Mutations in a minibinder against the flagellar protein FlbD

The binder covered a mostly β-strand surface of the bacterial flagellar protein FlbD, together with the target's N-terminus and a few neighbouring loop and helix residues. All structures and binding effects described here were predicted by computation, and none was measured in an experiment.

Target sequence: MIELTRLNGKKFFLNVDLIETIEPTPDTVIKLTNEKTYIVKESPLEIVDKIVAYKRRIVRGCEVNG

Starting design, a minibinder of 86 residues: SLSREERVRIAYEAMARDVADMIERLIRENGLENASPEEAGAVLAEIFFENGGDSIEFIFPNGTVEVTEEEFTLVLAGVYAAILNR

Predicted complex (target, then binder):
């Protein structure tokens, strides 16, 4: 999961596999595969960075133990 | 619907698995290296709720688990205890 922040400052955790699109409208809009949408404070680049960091952790768990 | 105990456990497992590094960083940034898990959990929960709201949502493919600030304190204490036990 990754941590995200709604425009009102409320934090939540989101399963990365649910993310369908990330759109840079006036605010960042995350569209999920279940049709729900969230408007967040993080920029699309910040969200991508969080996703990459998450995926690197699970890849390291599979490939590299040292 | 899930019981309180089940919601706390699910949130704990997700955080311990996926965001332990973030929690460890927050511990260092807030000078909590010598705090008990209970103390650290309380301080960090205040940070997560500093901008308002009474709960945090964990959004999974099969549904959403929601925890209150009190419940999230327990989750954070558990995550920090797990970090210390490594």
């Amino acid at each position: 999961m990754i941590e995200l922040t709604r425009l009102n400052g409320k934090k939540f955790f989101l399963n990365v596999d649910l993310i369908e699109t990330i759109e840079p409208t006036p605010d960042t809009v995350i569209k999920l595969t279940n049709e729900k949408t969230y408007i967040v404070k993080e920029s699309p680049l910040e969200i991508v960075d969080k996703i990459v960091a998450y995926k690197r952790r699970i890849v390291r768990g599979c490939e590299v133990n040292g | 619907s899930l019981s309180r105990e089940e919601r706390v456990r699910i949130a704990y497992e997700a955080m311990a698995r996926d965001v332990a590094d973030m929690i460890e960083r927050l511990i260092r940034e807030n000078g909590l290296e010598n705090a008990s898990p209970e103390e650290a959990g309380a301080v960090l929960a205040e940070i997560f709720f500093e901008n308002g709201g009474d709960s945090i949502e964990f959004i999974f493919p099969n549904g959403t688990v929601e925890v209150t600030e009190e419940e999230f304190t327990l989750v954070l204490a558990g995550v920090y205890a797990a970090i210390l036990n490594r």

In the starting model, the binder's first strand paired with a target strand through backbone hydrogen bonds from binder E57 and I59 to target F13 and N15. The binder's first helix lay across target M1 and F13, and its second helix and the following loop reached the stretch from target G9 to K11. Each trial made one mutation in the parent, meaning the best design up to that point.

1. F48I was predicted to be detrimental to binding relative to the parent. Binder F48, in the second helix, rested against target K11, and isoleucine kept that contact, although binder A14 lost its contact with target M1. The smaller, β-branched side chain may have filled the space less well than the flat ring. The starting design remained the parent.

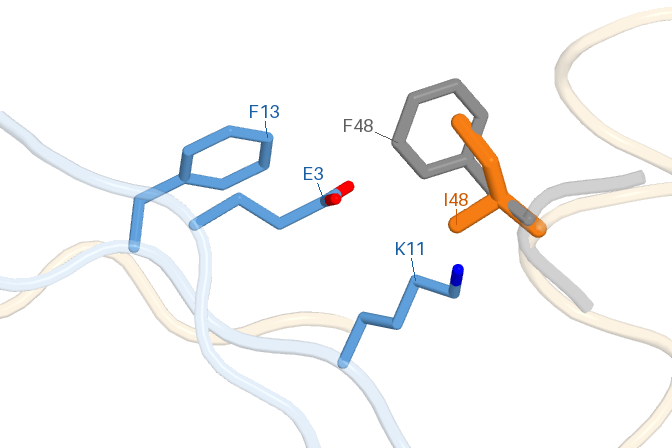
F48I is shown with target E3, K11 and F13, with the old side chain in gray, the new one in orange and target residues in blue. Dashes in these pictures mark polar contacts in a single prediction; the text counts only contacts that most of the models share.

2. In silico, M15E lowered the predicted affinity. Binder M15, in the first helix, lay against the ring of target F13, whereas glutamate only grazed target N15. Along the same helix, A14 lost target M1, M22 lost target E3, and D18 lost its backbone hydrogen bond to target R57. A charge beside an aromatic ring probably unsettled the seating of the helix, and M15 was kept.

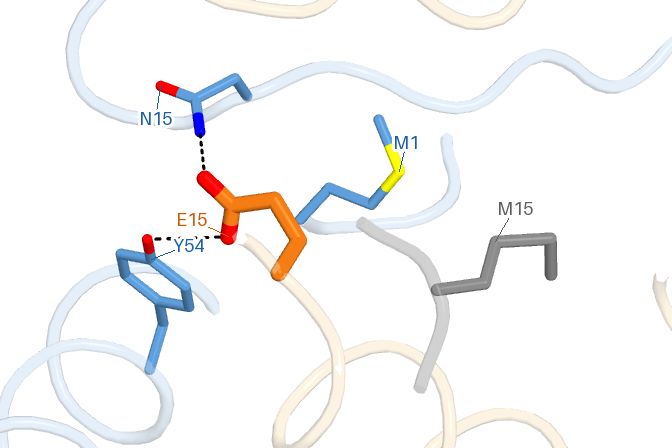
M15E is shown with target M1, N15 and Y54, with the old binder laid onto the new pose.

3. With the parent as the baseline, F58V reduced the computed affinity. Binder F58, in the first strand, touched both M1 and F13 of the target. The valine variant could not be placed reliably on the target, so its contacts were unknown. Valine was plausibly too short to span those nonpolar side chains, and the mutation was dropped.

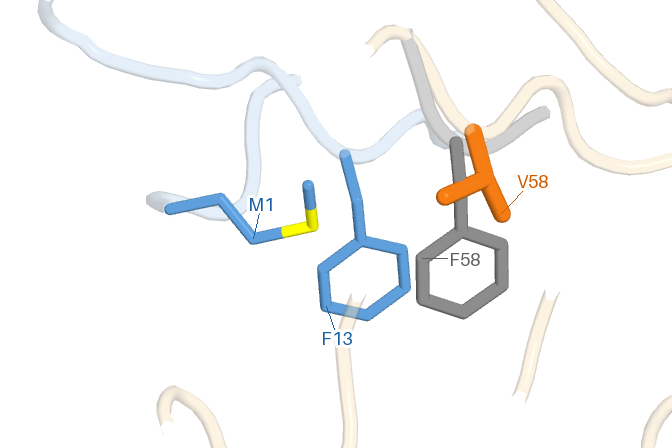
F58V is shown with target M1 and F13.

4. S55N appeared to compromise binding in the predictions. Binder S55, in the loop before the first strand, only brushed target K10. With asparagine, a backbone hydrogen bond to K10 formed, while the one from binder D18 to target R57 disappeared. The new bond may not have repaid that loss, and the parent stood.

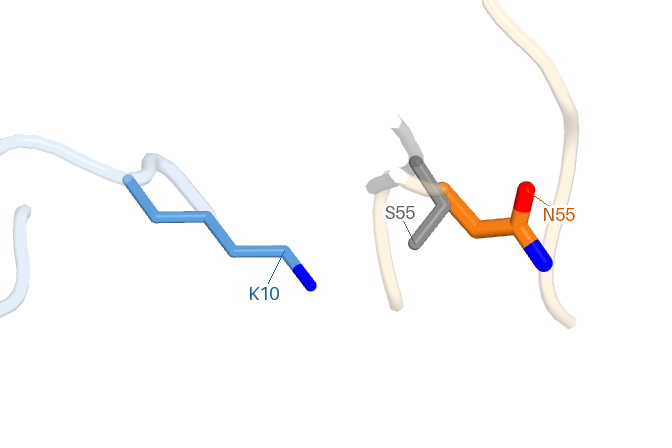
S55N is shown with target K10.

5. I56Y was predicted to be strongly detrimental relative to the parent. Binder I56, at the start of the first strand, sat against target F13, and no dependable arrangement of the complex emerged with tyrosine. A bulky ring with a polar tip may not have fitted beside F13. Isoleucine stayed.

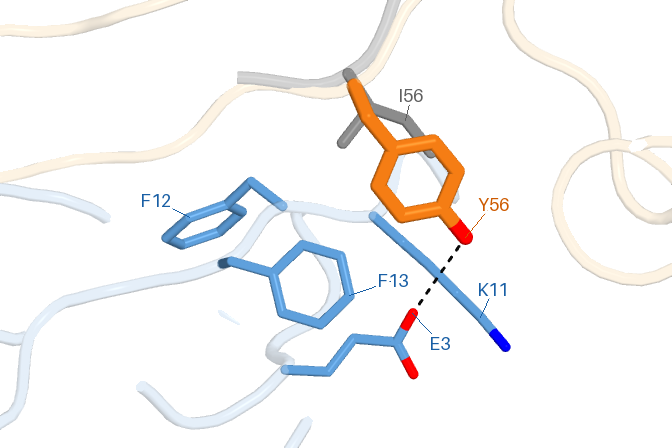
I56Y is shown with target E3, K11, F12 and F13.

6. In silico, S55Y raised the expected affinity. The serine's faint contact with target K10 went, and tyrosine made no lasting contact with the target. Nearby, however, binder N51 gained a hydrogen bond to the backbone of target G9. The benefit may therefore have been indirect, with tyrosine favoring a loop shape that positioned N51. The S55Y design became the parent.

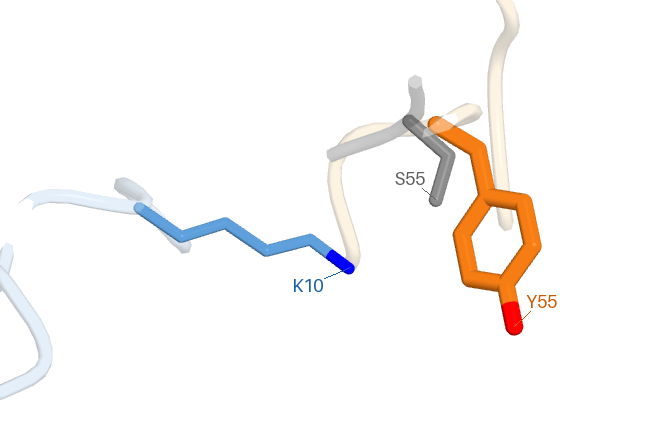
S55Y is shown with target K10.

7. Against this new parent, G53D lowered the modelled affinity. Binder G53, in the same loop, scarcely reached target K10, while aspartate settled against it. An acid beside a lysine looks attractive, so the contacts did not explain the result. Glycine permits backbone angles that are costly for most residues, and the loop may have needed that freedom. G53 was retained.

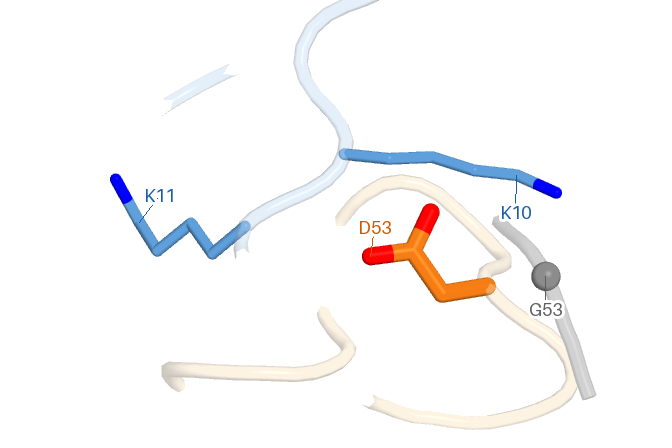
G53D is shown with target K10 and K11.

8. By the predictions, E57I appeared to compromise binding severely. Binder E57, in the first strand, formed a salt bridge with target R6 and a backbone hydrogen bond with target F13. Isoleucine preserved the backbone pairing and leaned on target F12, but could not pair with the arginine's charge. The salt bridge was probably worth much more than the added nonpolar contact, and E57 stayed.

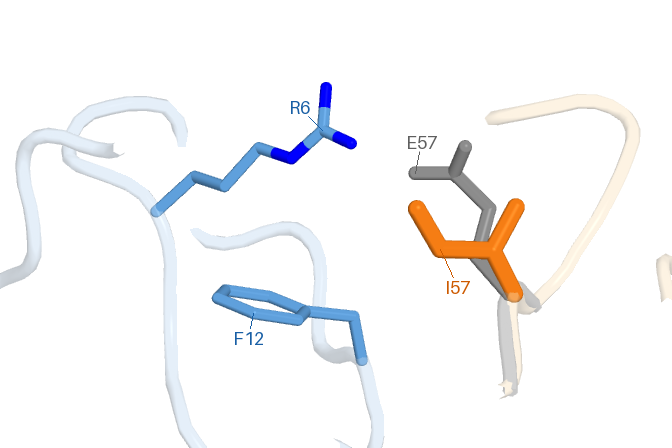
E57I is shown with target R6 and F12.

9. I59E was expected to be highly detrimental to binding relative to the parent. Binder I59, further along the strand, nestled among target F12, L14 and Y38. Glutamate kept the backbone bonds to target F13 and N15 and still touched L14 and Y38, but lost F12. It added a salt bridge with target K36 and a hydrogen bond to Y38, and binder T64 also bonded to K36. These polar gains probably could not cover the cost of stripping water from a charge in a hydrophobic site. The mutation was discarded.

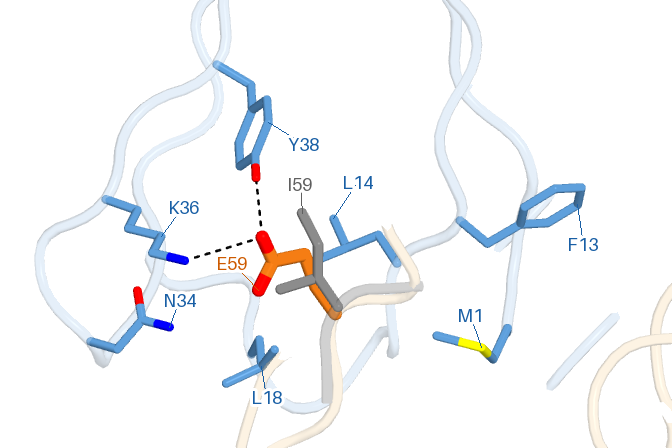
I59E is shown with target residues including F13, L14, K36 and Y38.

10. In silico, I56V sharply lowered the predicted affinity. Valine contacted target F13 just as the binder's isoleucine had, so the contacts alone did not account for the drop. Because the larger tyrosine had also fared badly, the site seemed to require a close fit, in which even one missing carbon mattered. The parent was unchanged.

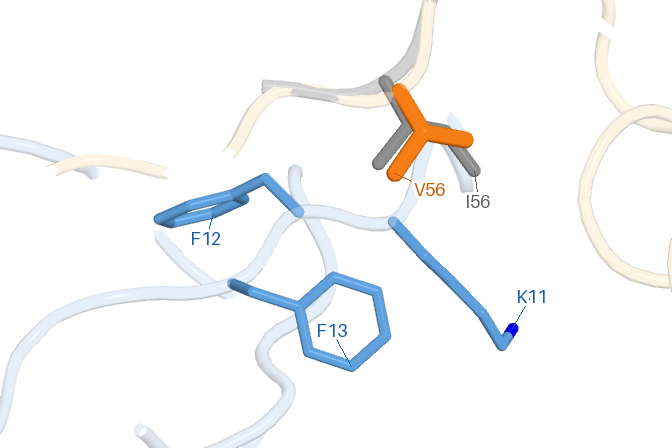
I56V is shown with target K11, F12 and F13.

11. With the parent as the baseline, F60V greatly reduced the computed affinity. Binder F60, at the end of the first strand, pressed against target M1, whereas valine made only glancing contact with target M1, N15 and L18. The shorter side chain probably left a gap beside the target's N-terminus, and F60 was kept.

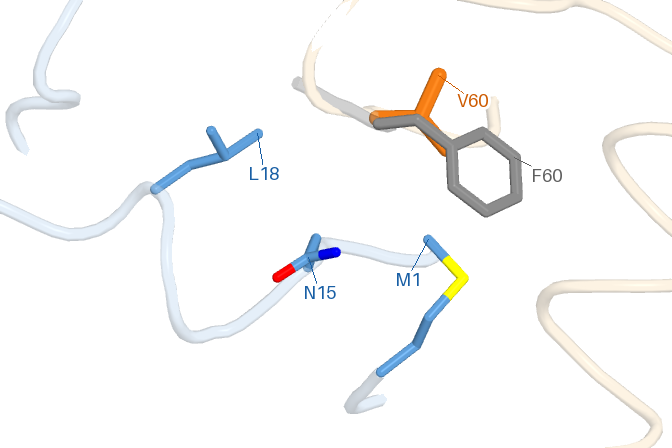
F60V is shown with target M1, N15 and L18.

12. D18V appeared to weaken the modelled binding greatly. Binder D18, in the first helix, hydrogen-bonded to the backbone of target M1, lay against target M1 and Y54, and made a backbone hydrogen bond to target R57. The variant's position on the target was too uncertain to interpret. Valine's side chain cannot form hydrogen bonds, so losing the polar link to M1 was a plausible cause. D18 stayed.

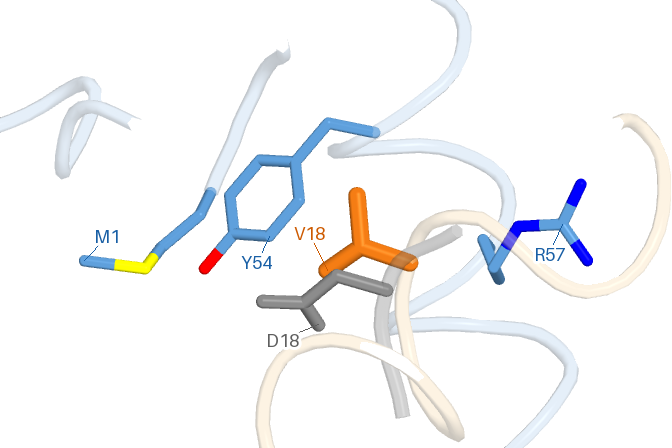
D18V is shown with target M1, Y54 and R57.

13. V19F was predicted to be beneficial for binding relative to the parent. In that parent, V19 of the first helix only skimmed target M1 and F13. Phenylalanine lay firmly against both and also reached target I2. Binder A14 and D18 gave up their packing against M1, and M22 its packing against F13, but the ring apparently filled this nonpolar patch well enough to outweigh those losses. V19F was carried forward alongside S55Y.

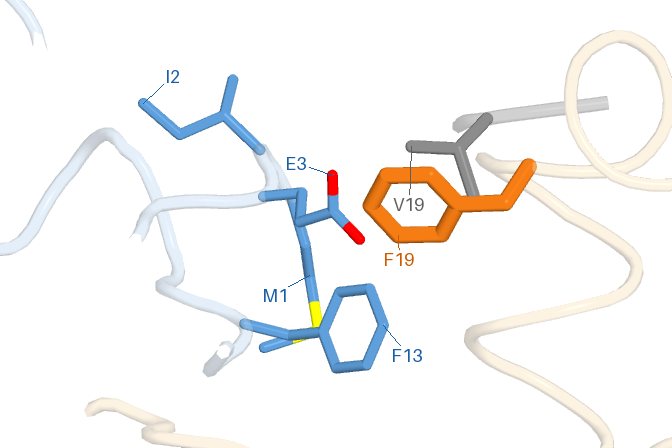
V19F is shown with target M1, I2, E3 and F13.

14. In silico, E70D left the expected affinity about the same. Neither glutamate nor aspartate at this position in the binder's third helix made a persistent target contact. Shortening the side chain while keeping its charge presumably changed little that the target could sense. The parent kept E70.

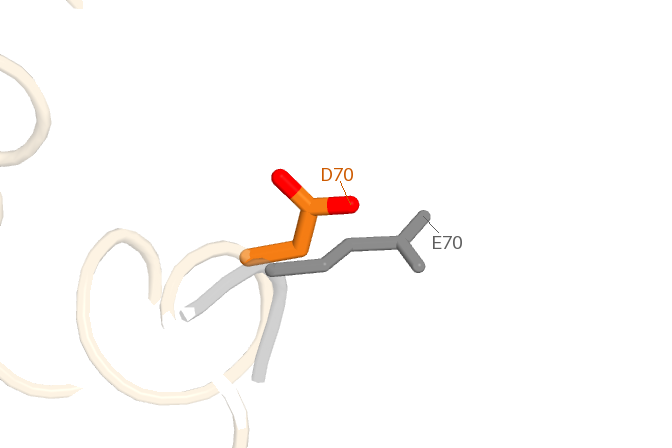
E70D is shown with no target residue close enough to be drawn.

15. Compared with the parent, I56M lowered the computed affinity by a large margin. Binder I56 now touched target K11 as well as F13, and methionine did the same. Binder F19 and F48 even gained contacts with target E3, and I47 gained a backbone hydrogen bond to K11, so the contacts offered no explanation. Taken with tyrosine and valine, the result suggested a need for isoleucine's particular size and branching. I56 was retained.

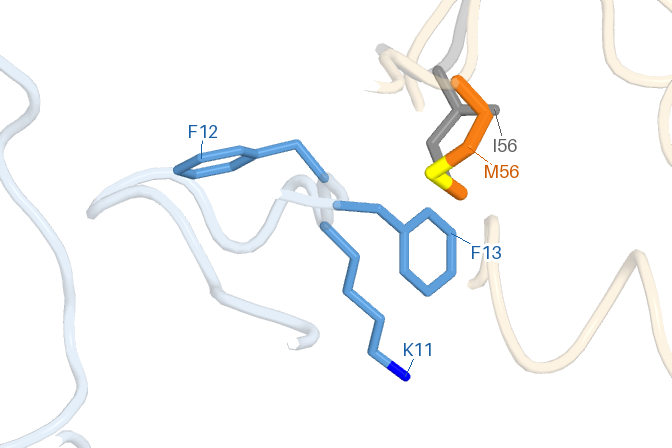
I56M is shown with target K11, F12 and F13.

16. F72T appeared to compromise the predicted binding heavily. Binder F72 reached from the third helix to target F13, whereas threonine held no stable contact with the target. The small polar side chain probably opened the hydrophobic enclosure around F13 and may also have loosened the binder's own core. The mutation was not adopted.

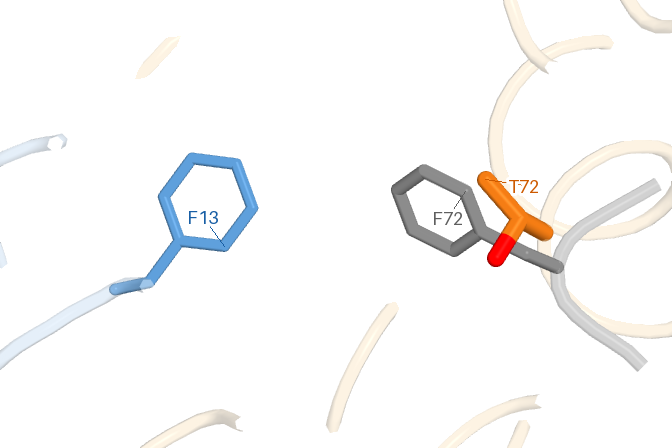
F72T is shown with target F13.

The best design overall carried S55Y and V19F. It was predicted to bind far better than the starting design, and its interface was modelled with confidence.

Final design: SLSREERVRIAYEAMARDFADMIERLIRENGLENASPEEAGAVLAEIFFENGGDYIEFIFPNGTVEVTEEEFTLVLAGVYAAILNR

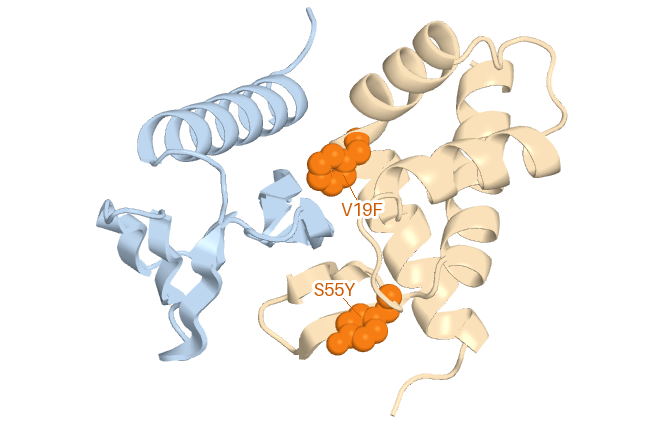
The whole final complex is shown with the target in pale blue, the binder in pale orange and the side chains changed by V19F and S55Y as orange spheres.

The predictions favored a binder that paired a strand with the target backbone at F13 and N15 and surrounded target M1 and F13 with well-fitted nonpolar side chains. On the binder, this meant phenylalanine at 19, 48, 58, 60 and 72, methionine at 15, and isoleucine at 56, where larger, smaller and more flexible replacements all did much worse. Binder position 59 favored a hydrophobic side chain facing target F12, L14 and Y38. Acidic residues were favored at binder 18, bonding to the backbone of target M1, and at 57, pairing with target R6. In the binder's loop, glycine at 53 and tyrosine at 55 were preferred, possibly for their effect on its shape. The changes to avoid were shrinking the interface aromatics, replacing D18 or E57 with nonpolar residues, and placing an acid at 15 or 59, even where it gained a salt bridge.